Supplementary note: sequence changes in a three-helix minibinder against a Roseovarius cyclic nucleotide-binding domain-containing protein

The target is a cyclic nucleotide-binding domain-containing protein from Roseovarius, possibly one domain of a longer chain. The binder is a minibinder of 68 residues. Every structure and binding outcome below is computed, not measured in a laboratory, and whether any of these designs really binds is unknown.

Target sequence: MSTTNTNTHKHHGTGAPWPNRKCLTRRSAFSLTRSDRTSLERLLLDRALFETPYPIILTGFLRHKLRTAIPAREPASEDLVTGGCHVVYMISGGGVQSGVLTFDLMQRPGVIRVASMLGATMIGMRRHQRAPMLREDGTVDTLVILETLPHQDIAAV

Starting binder sequence: SIERSVFKGFDIDELEYLLEVIQEVIPELIRQLAKSGNEEAIEALRKLIDLYKEGSFLLFLKRRRRSQ

Predicted structure:
């Protein structure tokens, strides 16, 4: 039976249930593929992650994203930032930048590590989406995704 | 006012997201600082607390205007 006393129900936590307008809702703005979710879970178990600066901020952020992101459709739409994508983006006040999103912990030119606040913020965003980006030093910037291109591990040769 | 400027372009959903992230991170950071006392981490914690206070106030104002 139902635990009936909740009838008073309240929808606590729902300040204003917006009508289901089919216009995109920002609350479902982050979606993770099954593969990326698995890769993030493995990353959080990797002891090498805890050798990054301020790993508690990064790991807390990644856990929050895992808990709150919704499952992406399969196959993922081409506008979704996923592991291996080539991503073109801007950070507030900066020019256009790009890199390939990777779960590898090694820092290299041309890659964006998911094990960084930048990569952790962008995974699961969509083309043309913007979001706050918390930095390791406690400051906040705005991240905007300009393009996503699936990174096939083929150079088309 | 400078802090308010940082939040100026975020909508309610973006502010809620940011505050949720900060709220999840702060307790873990406090526990770590109790063990080590790292000065860079202390400064980051101060900034996160300030961001949370300013963001919460701005979110309150934006919600009040929306319900007007």

The starting design lays its second helix along the target. At one end of that helix, Leu18 packs on the target's Pro132 and Val140, two nonpolar residues on neighbouring strands, while Tyr17 packs on Phe30, His64 and Pro132. Further along, Val21 and Val25 meet the target helix that carries Ile57, Gly60 and Phe61. Acidic residues line the same binder helix and pair with target arginines: Asp13 with Arg27, Glu14 with Arg130, Glu24 with Arg67 and Glu28 with Arg63. Phe10, in the loop before this helix, packs on Pro132, Val140 and Thr142. The third helix adds Leu48, on Leu134 and Gly138, and Leu51, on Val140. Each variant below is built on the working design, which at first is this starting design.

1. The first variant combines I22V and E24T, both in the second helix. Ile22 only grazes the target's Leu134, whereas Glu24 packs on His64 and forms a salt bridge with Arg67. Predicted binding is essentially unchanged, and the working design stays as it is. Val22 keeps the same slight contact. Thr24 still packs on His64 and replaces the salt bridge with a hydrogen bond to Arg67, so a polar link to the arginine remains, which may be why little is lost.

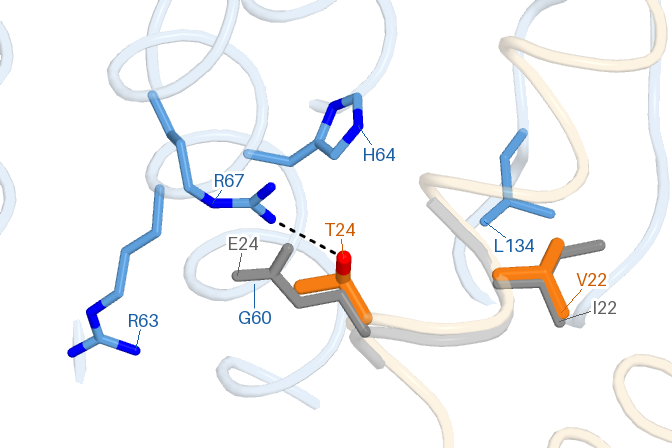
Close-up of I22V and E24T, with the old side chains in gray, the new ones in orange, and the target's His64, Arg67 and Leu134 among the residues in blue. Dashes in these pictures mark polar contacts in a single prediction; the text counts only contacts that most of the models share.

2. This variant pairs L18N in the second helix with L48I in the third. Leu18 packs on the target's Pro132 and Val140, and Leu48 on Leu134 and Gly138. Predicted binding is much weaker, and neither change is kept. The model finds no reliable placement for the variant, so its new contacts cannot be read. A polar asparagine probably suits the nonpolar Pro132 and Val140 surface poorly, though the share owed to L48I is unknown.

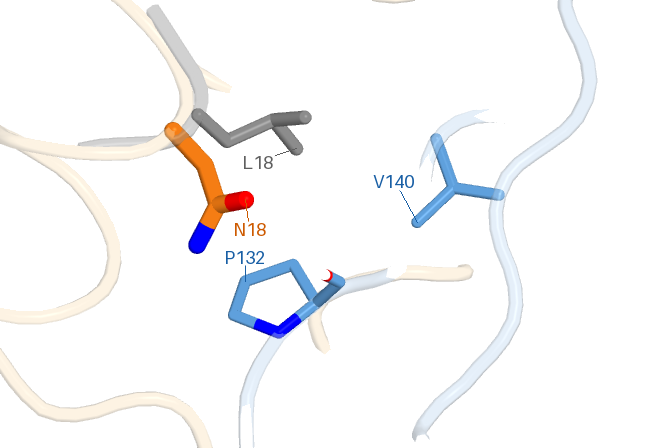
Close-up of L18N laid onto the earlier design's pose, with the target's Pro132 and Val140.

3. Here L18Y is joined by L51M in the third helix. Leu18 has the contacts just described, and Leu51 packs on the target's Val140. The modelled interface deteriorates badly, and the working design is retained. Again no dependable pose emerges. Tyrosine is larger than leucine and carries a hydroxyl group, so it may fit poorly against Pro132 and Val140, but the two changes are not separated.

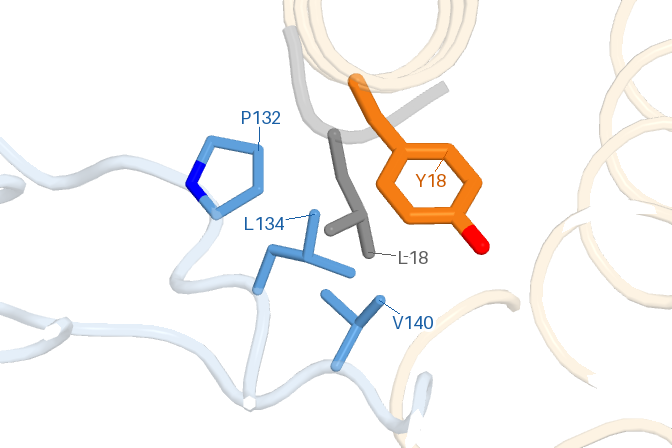
Close-up of L18Y, with the target's Pro132, Leu134 and Val140.

4. Three changes come together: V6L in the first helix, F10I in the loop and E14T in the second helix. Val6 makes slight contact with the target's Val140. Phe10 packs on Pro132, Val140 and Thr142, and Glu14 packs on Pro132 while forming a salt bridge with Arg130. Predicted affinity falls, and the changes are dropped. Leu6 now packs on Val140 and Thr14 still covers Pro132, but the salt bridge is gone and Ile10 has no lasting contact with the target. The binder also shifts, and Ala44 leaves Asp137. Losing both the aromatic packing and the charge pairing plausibly outweighs the gain at position 6.

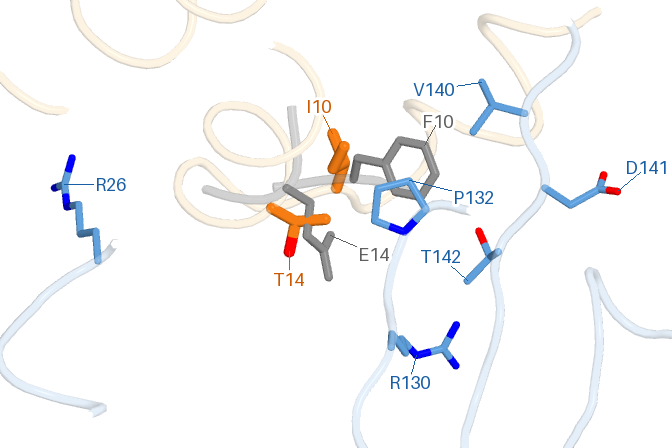
Close-up of F10I and E14T, with the target's Arg130, Pro132, Val140 and Thr142 among the residues drawn.

5. This variant carries G9S, at the end of the first helix, and L48M, in the third. The backbone of Gly9 hydrogen-bonds to the target's Arg130, and Leu48 packs on Leu134 and Gly138. Predicted binding is stronger, and both changes enter the working design. Ser9 keeps only a slight contact with Arg130, while Met48 packs on Leu134 and Glu136. Elsewhere, Leu18 reaches Leu134, Glu20 forms a salt bridge with Arg26 and Lys47 packs on Asp137, although Ala44 loses Asp137. Methionine is nonpolar and flexible, which may help it settle against Leu134; the separate effect of G9S is not known.

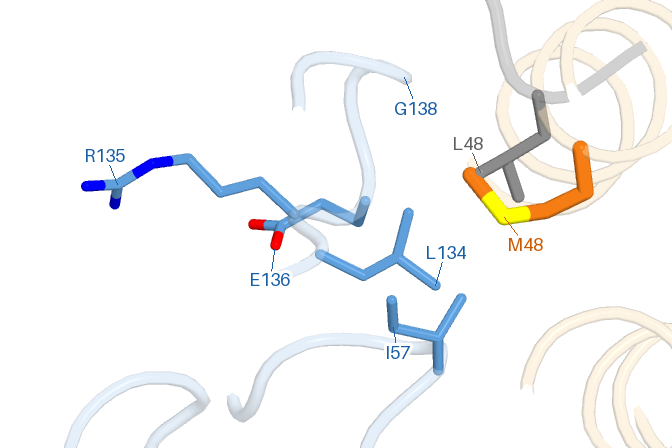
Close-up of L48M, with the target's Leu134, Glu136 and Gly138 among the residues drawn.

6. The changes are E28K and Q32L, near the far end of the second helix. Glu28 packs on the target's Gly60 and forms a salt bridge with Arg63; the side chain of Gln32 hydrogen-bonds to the backbone of Ile56. Predicted affinity drops sharply, so the working design keeps Glu28 and Gln32. Lys28 packs on Ile56 and Gly60 but brings its positive charge close to that of Arg63. Leu32 barely meets Ile56, and packing by Leu18, Leu29 and Met48 is also reduced. Charge repulsion at Arg63 is a likely contributor, alongside the lost hydrogen bond.

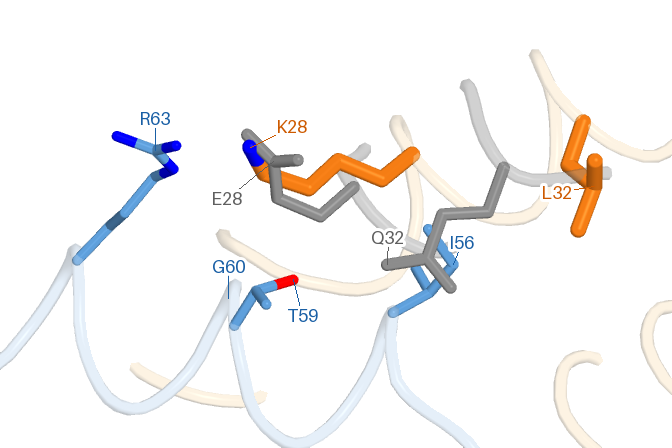
Close-up of E28K and Q32L, with the target's Ile56, Gly60 and Arg63 among the residues drawn.

7. R4N in the first helix, E14S in the second and Y52F in the third are combined. Arg4 lightly touches the target's Gly138, Glu14 packs on Pro132 and pairs with Arg130, and Tyr52 has no lasting contact. Predicted binding is weaker, and all three changes are set aside. Ser14 retains the packing on Pro132 but not the salt bridge; Asn4 and Phe52 make no steady contact. Leu18 loses Leu134, Glu20 loses Arg26 and Glu28 loses Gly60. The missing charge pair with Arg130 may explain part of the decline.

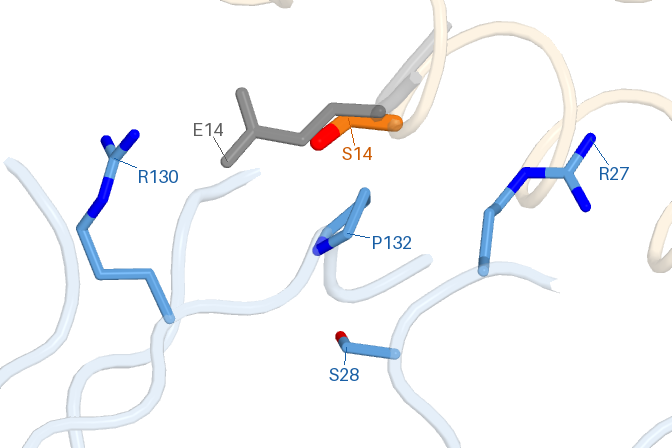
Close-up of E14S, with the target's Arg130 and Pro132 among the residues drawn.

8. This variant has E3N, before the first helix, and L51G, in the third. Glu3 has no steady contact with the target, whereas Leu51 packs on Gly138 and Val140. The modelled interface improves, and both changes are carried forward. Neither Asn3 nor Gly51 holds a lasting contact. Around Gly51, however, Ala44 packs on Asp137, Lys47 on Thr139 and Met48 on Gly138, while Leu18, Val21 and Glu28 each give up one contact. The small glycine may leave room for its neighbours to settle closer, but E3N cannot be excluded as a contributor.

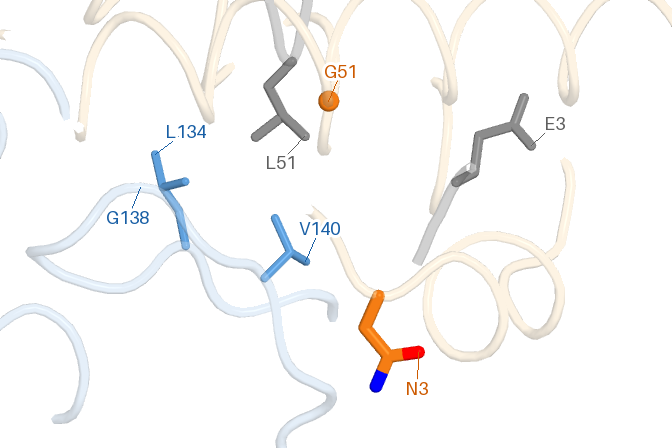
Close-up of E3N and L51G, with the target's Leu134, Gly138 and Val140.

9. S1P at the start of the chain accompanies V21I in the second helix. Ser1 does not contact the target, and Val21 packs on Phe61. Predicted binding is reduced, and the working design is left alone. Pro1 is still free of the target. Ile21 packs on both Phe61 and His64, Tyr17 gains Phe61, and the binder's Glu40 hydrogen-bonds to the target's Tyr54. These added contacts do not explain the decline.

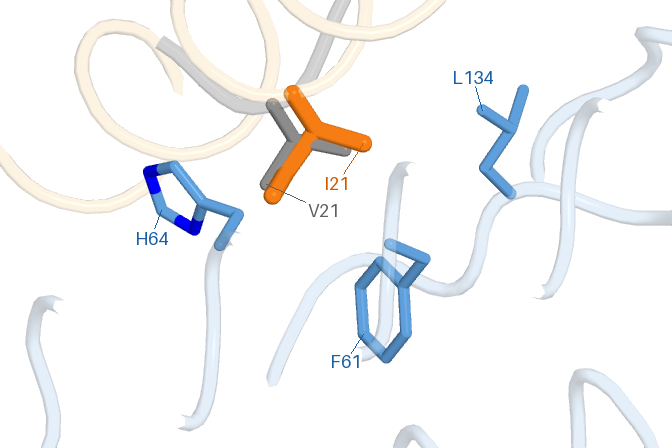
Close-up of V21I, with the target's Phe61, His64 and Leu134.

10. V21I returns, now with E24D one turn further along the helix. Val21 packs on the target's Phe61; Glu24 packs on His64 and forms a salt bridge with Arg67. Predicted binding is far weaker, and neither change is adopted. Ile21 and Asp24 preserve those same contacts, and Val6 even gains Val140, while Val25 loses Phe61. That single loss seems too little to account for so large a fall, and the cause stays open.

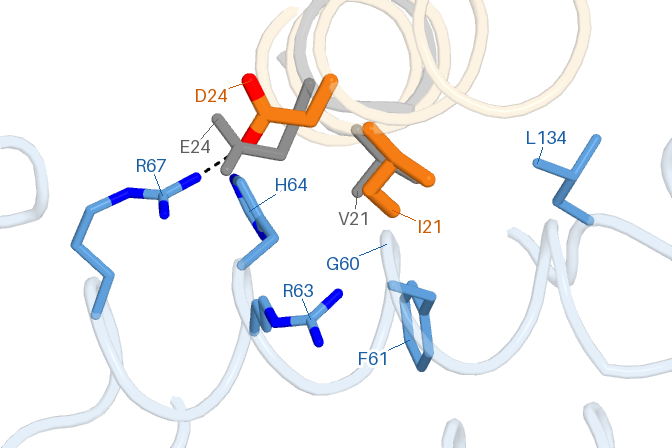
Close-up of V21I and E24D, with the target's Phe61, His64 and Arg67 among the residues drawn.

11. E20S in the second helix is paired with F60A in the third. Glu20 packs on the target's His64 and forms a salt bridge with Arg26; the binder's Phe60 has no steady contact. Predicted affinity neither rises nor falls appreciably, and the working design is not altered. Ser20 exchanges the salt bridge for a hydrogen bond to His64, and Val21 also packs on His64. These gains may offset the lost charge pairing. Ala60 remains away from the target.

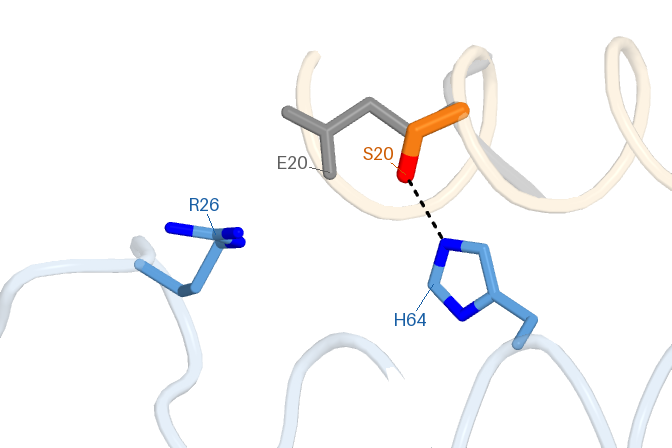
Close-up of E20S, with the target's Arg26 and His64.

12. F10L, E14Q and E40Q are made together. Phe10 packs on the target's Pro132, Val140 and Thr142; Glu14 packs on Arg130 and Pro132 and forms a salt bridge with Arg130; Glu40 is not in steady contact. Predicted binding is weaker, and the working design keeps its original residues. Leu10 holds only Pro132. Gln14 hydrogen-bonds to Arg130, including its backbone, and still packs on Pro132. Val6 and Val21 gain packing, but Glu28 loses its salt bridge with Arg63. Leucine lacks the aromatic ring of Phe10, and its narrower contact may contribute.

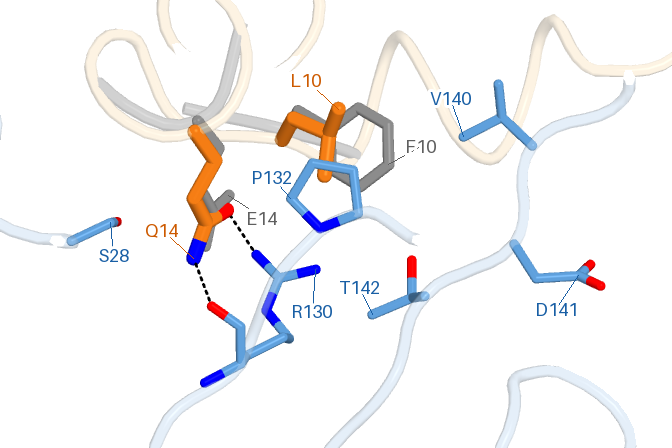
Close-up of F10L and E14Q, with the target's Arg130, Pro132, Val140 and Thr142 among the residues drawn.

13. The next pair is Q32R in the second helix and K47W in the third. Gln32 packs on the target's Ile56 and hydrogen-bonds to its backbone; Lys47 packs on Gly138 and Thr139. The modelled interface deteriorates, and both changes are declined. Arg32 keeps the packing but not the hydrogen bond, while Trp47 covers the same two residues as before. Tyr17 and Val21 gain contacts, yet Glu28 no longer pairs with Arg63. The lost polar contacts may matter more than the added packing.

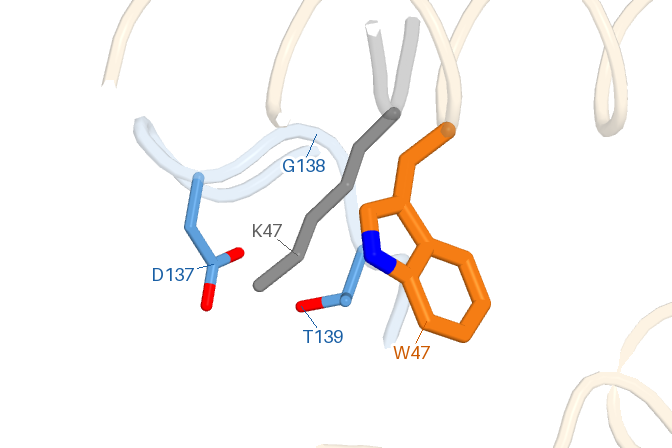
Close-up of K47W, with the target's Asp137, Gly138 and Thr139.

14. E14Q is tested again, this time with Q23E in the second helix and A41N in the third. Glu14 packs on the target's Arg130 and Pro132 and pairs with Arg130; Gln23 and Ala41 have no steady contact. Predicted binding is improved, and all three changes join the working design. The side chain of Gln14 hydrogen-bonds to the backbone of Arg130 and packs on Pro132. Ser9 gains a hydrogen bond to Arg130, Asn41 grazes Ile56, and Leu29 loses Ile57. The new hydrogen bonds may make up for the lost salt bridge, but the gain cannot be assigned to any one change.

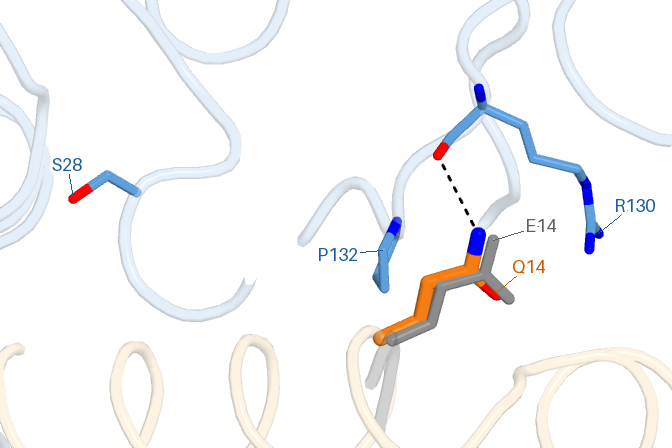
Close-up of E14Q, with the target's Ser28, Arg130 and Pro132.

15. S1P, E20S and E24D are combined. Ser1 is clear of the target. Glu20 forms a salt bridge with Arg27 and both hydrogen-bonds to and packs on His64; Glu24 packs on Gly60 and His64 and pairs with Arg67. Predicted affinity falls steeply, and the working design stands. Ser20 keeps only the hydrogen bond to His64. Asp24 retains His64 and Arg67 but not Gly60, while Val21 and Leu29 gain packing. Less charge pairing at position 20 may play a part, but the contacts do not explain the size of the drop.

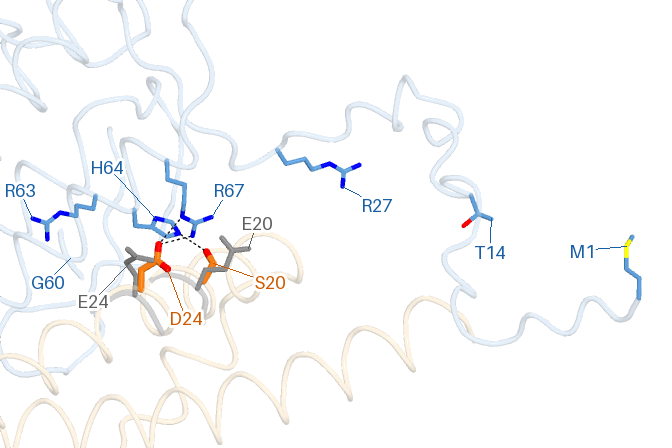
Close-up of E20S and E24D, with the target's Arg27, Gly60, His64 and Arg67 among the residues drawn.

16. The variant here joins V6M in the first helix to L18K and E20A in the second. Val6 packs on the target's Asp141, Leu18 on Pro132 and Val140, and Glu20 engages Arg27 and His64 as before. Predicted binding is much weaker, and the working design is unchanged. No trustworthy pose is obtained, so the new contacts remain unknown. A charged lysine is probably a poor match for the nonpolar surface beneath Leu18, although the other two changes may also contribute.

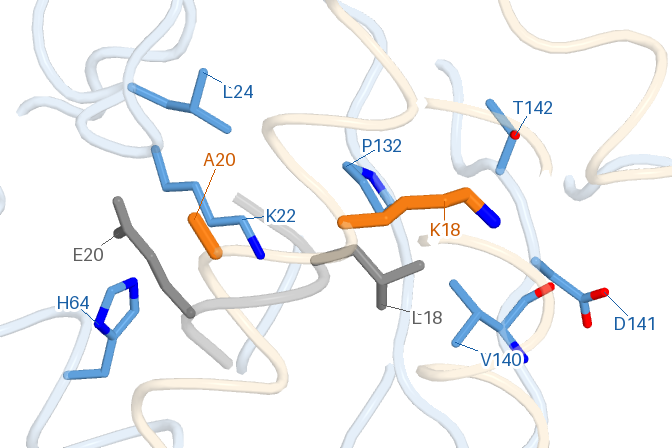
Close-up of L18K and E20A, with the target's His64, Pro132 and Val140 among the residues drawn.

The best design overall is the one reached in variant 14. It differs from the start by E3N, G9S, E14Q, Q23E, A41N, L48M and L51G, and its predicted binding is far stronger than that of the starting design.

Final binder sequence: SINRSVFKSFDIDQLEYLLEVIEEVIPELIRQLAKSGNEENIEALRKMIDGYKEGSFLLFLKRRRRSQ

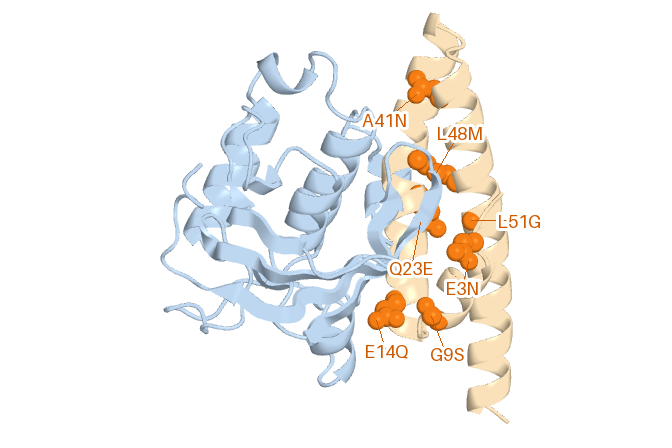
The whole final complex, with the target in pale blue, the binder in pale orange, and the side chains that differ from the start as orange spheres.

What this target wants from a binder, as far as the predictions go, is a nonpolar centre bordered by polar and acidic side chains. The centre is Leu18 on Pro132 and Val140. Asparagine, tyrosine and lysine there all accompany large losses, always alongside another change, so keeping leucine is the cautious choice. Phe10 beside it favors an aromatic ring: isoleucine and leucine both contact less, in variants that also alter position 14. Val21, facing Phe61, is best left as valine, since both variants with isoleucine do worse.

Around this centre, target arginines favor acidic or hydrogen-bonding partners. In the final model, Asp13 and Glu16 pair with Arg26, Glu20 with Arg27 and Glu24 with Arg67. Position 14 should keep a polar link to Arg130: glutamine appears in one weaker and one stronger variant, while threonine and serine, which lose that link, appear only in weaker ones. At position 24, threonine is tolerated in the starting design, but aspartate features in two large losses and is best avoided, even though its contacts offer no explanation. Serine at position 20 is neutral in one setting and part of a large loss in another. A positive charge at position 28, close to Arg63, looks unwise, and Gln32 seems worth keeping beside Ile56.

On the third helix, the predictions favor a flexible nonpolar methionine at position 48, against Leu134 and Gly138, and a small glycine at position 51, though each arrived with a second change. Lys47 already packs well on Gly138 and Thr139, and tryptophan there brings no evident benefit. The broader lesson is that more contacts do not guarantee stronger predicted binding: Ile21 gains packing in a weaker variant, and Gly51 gives it up in a stronger one.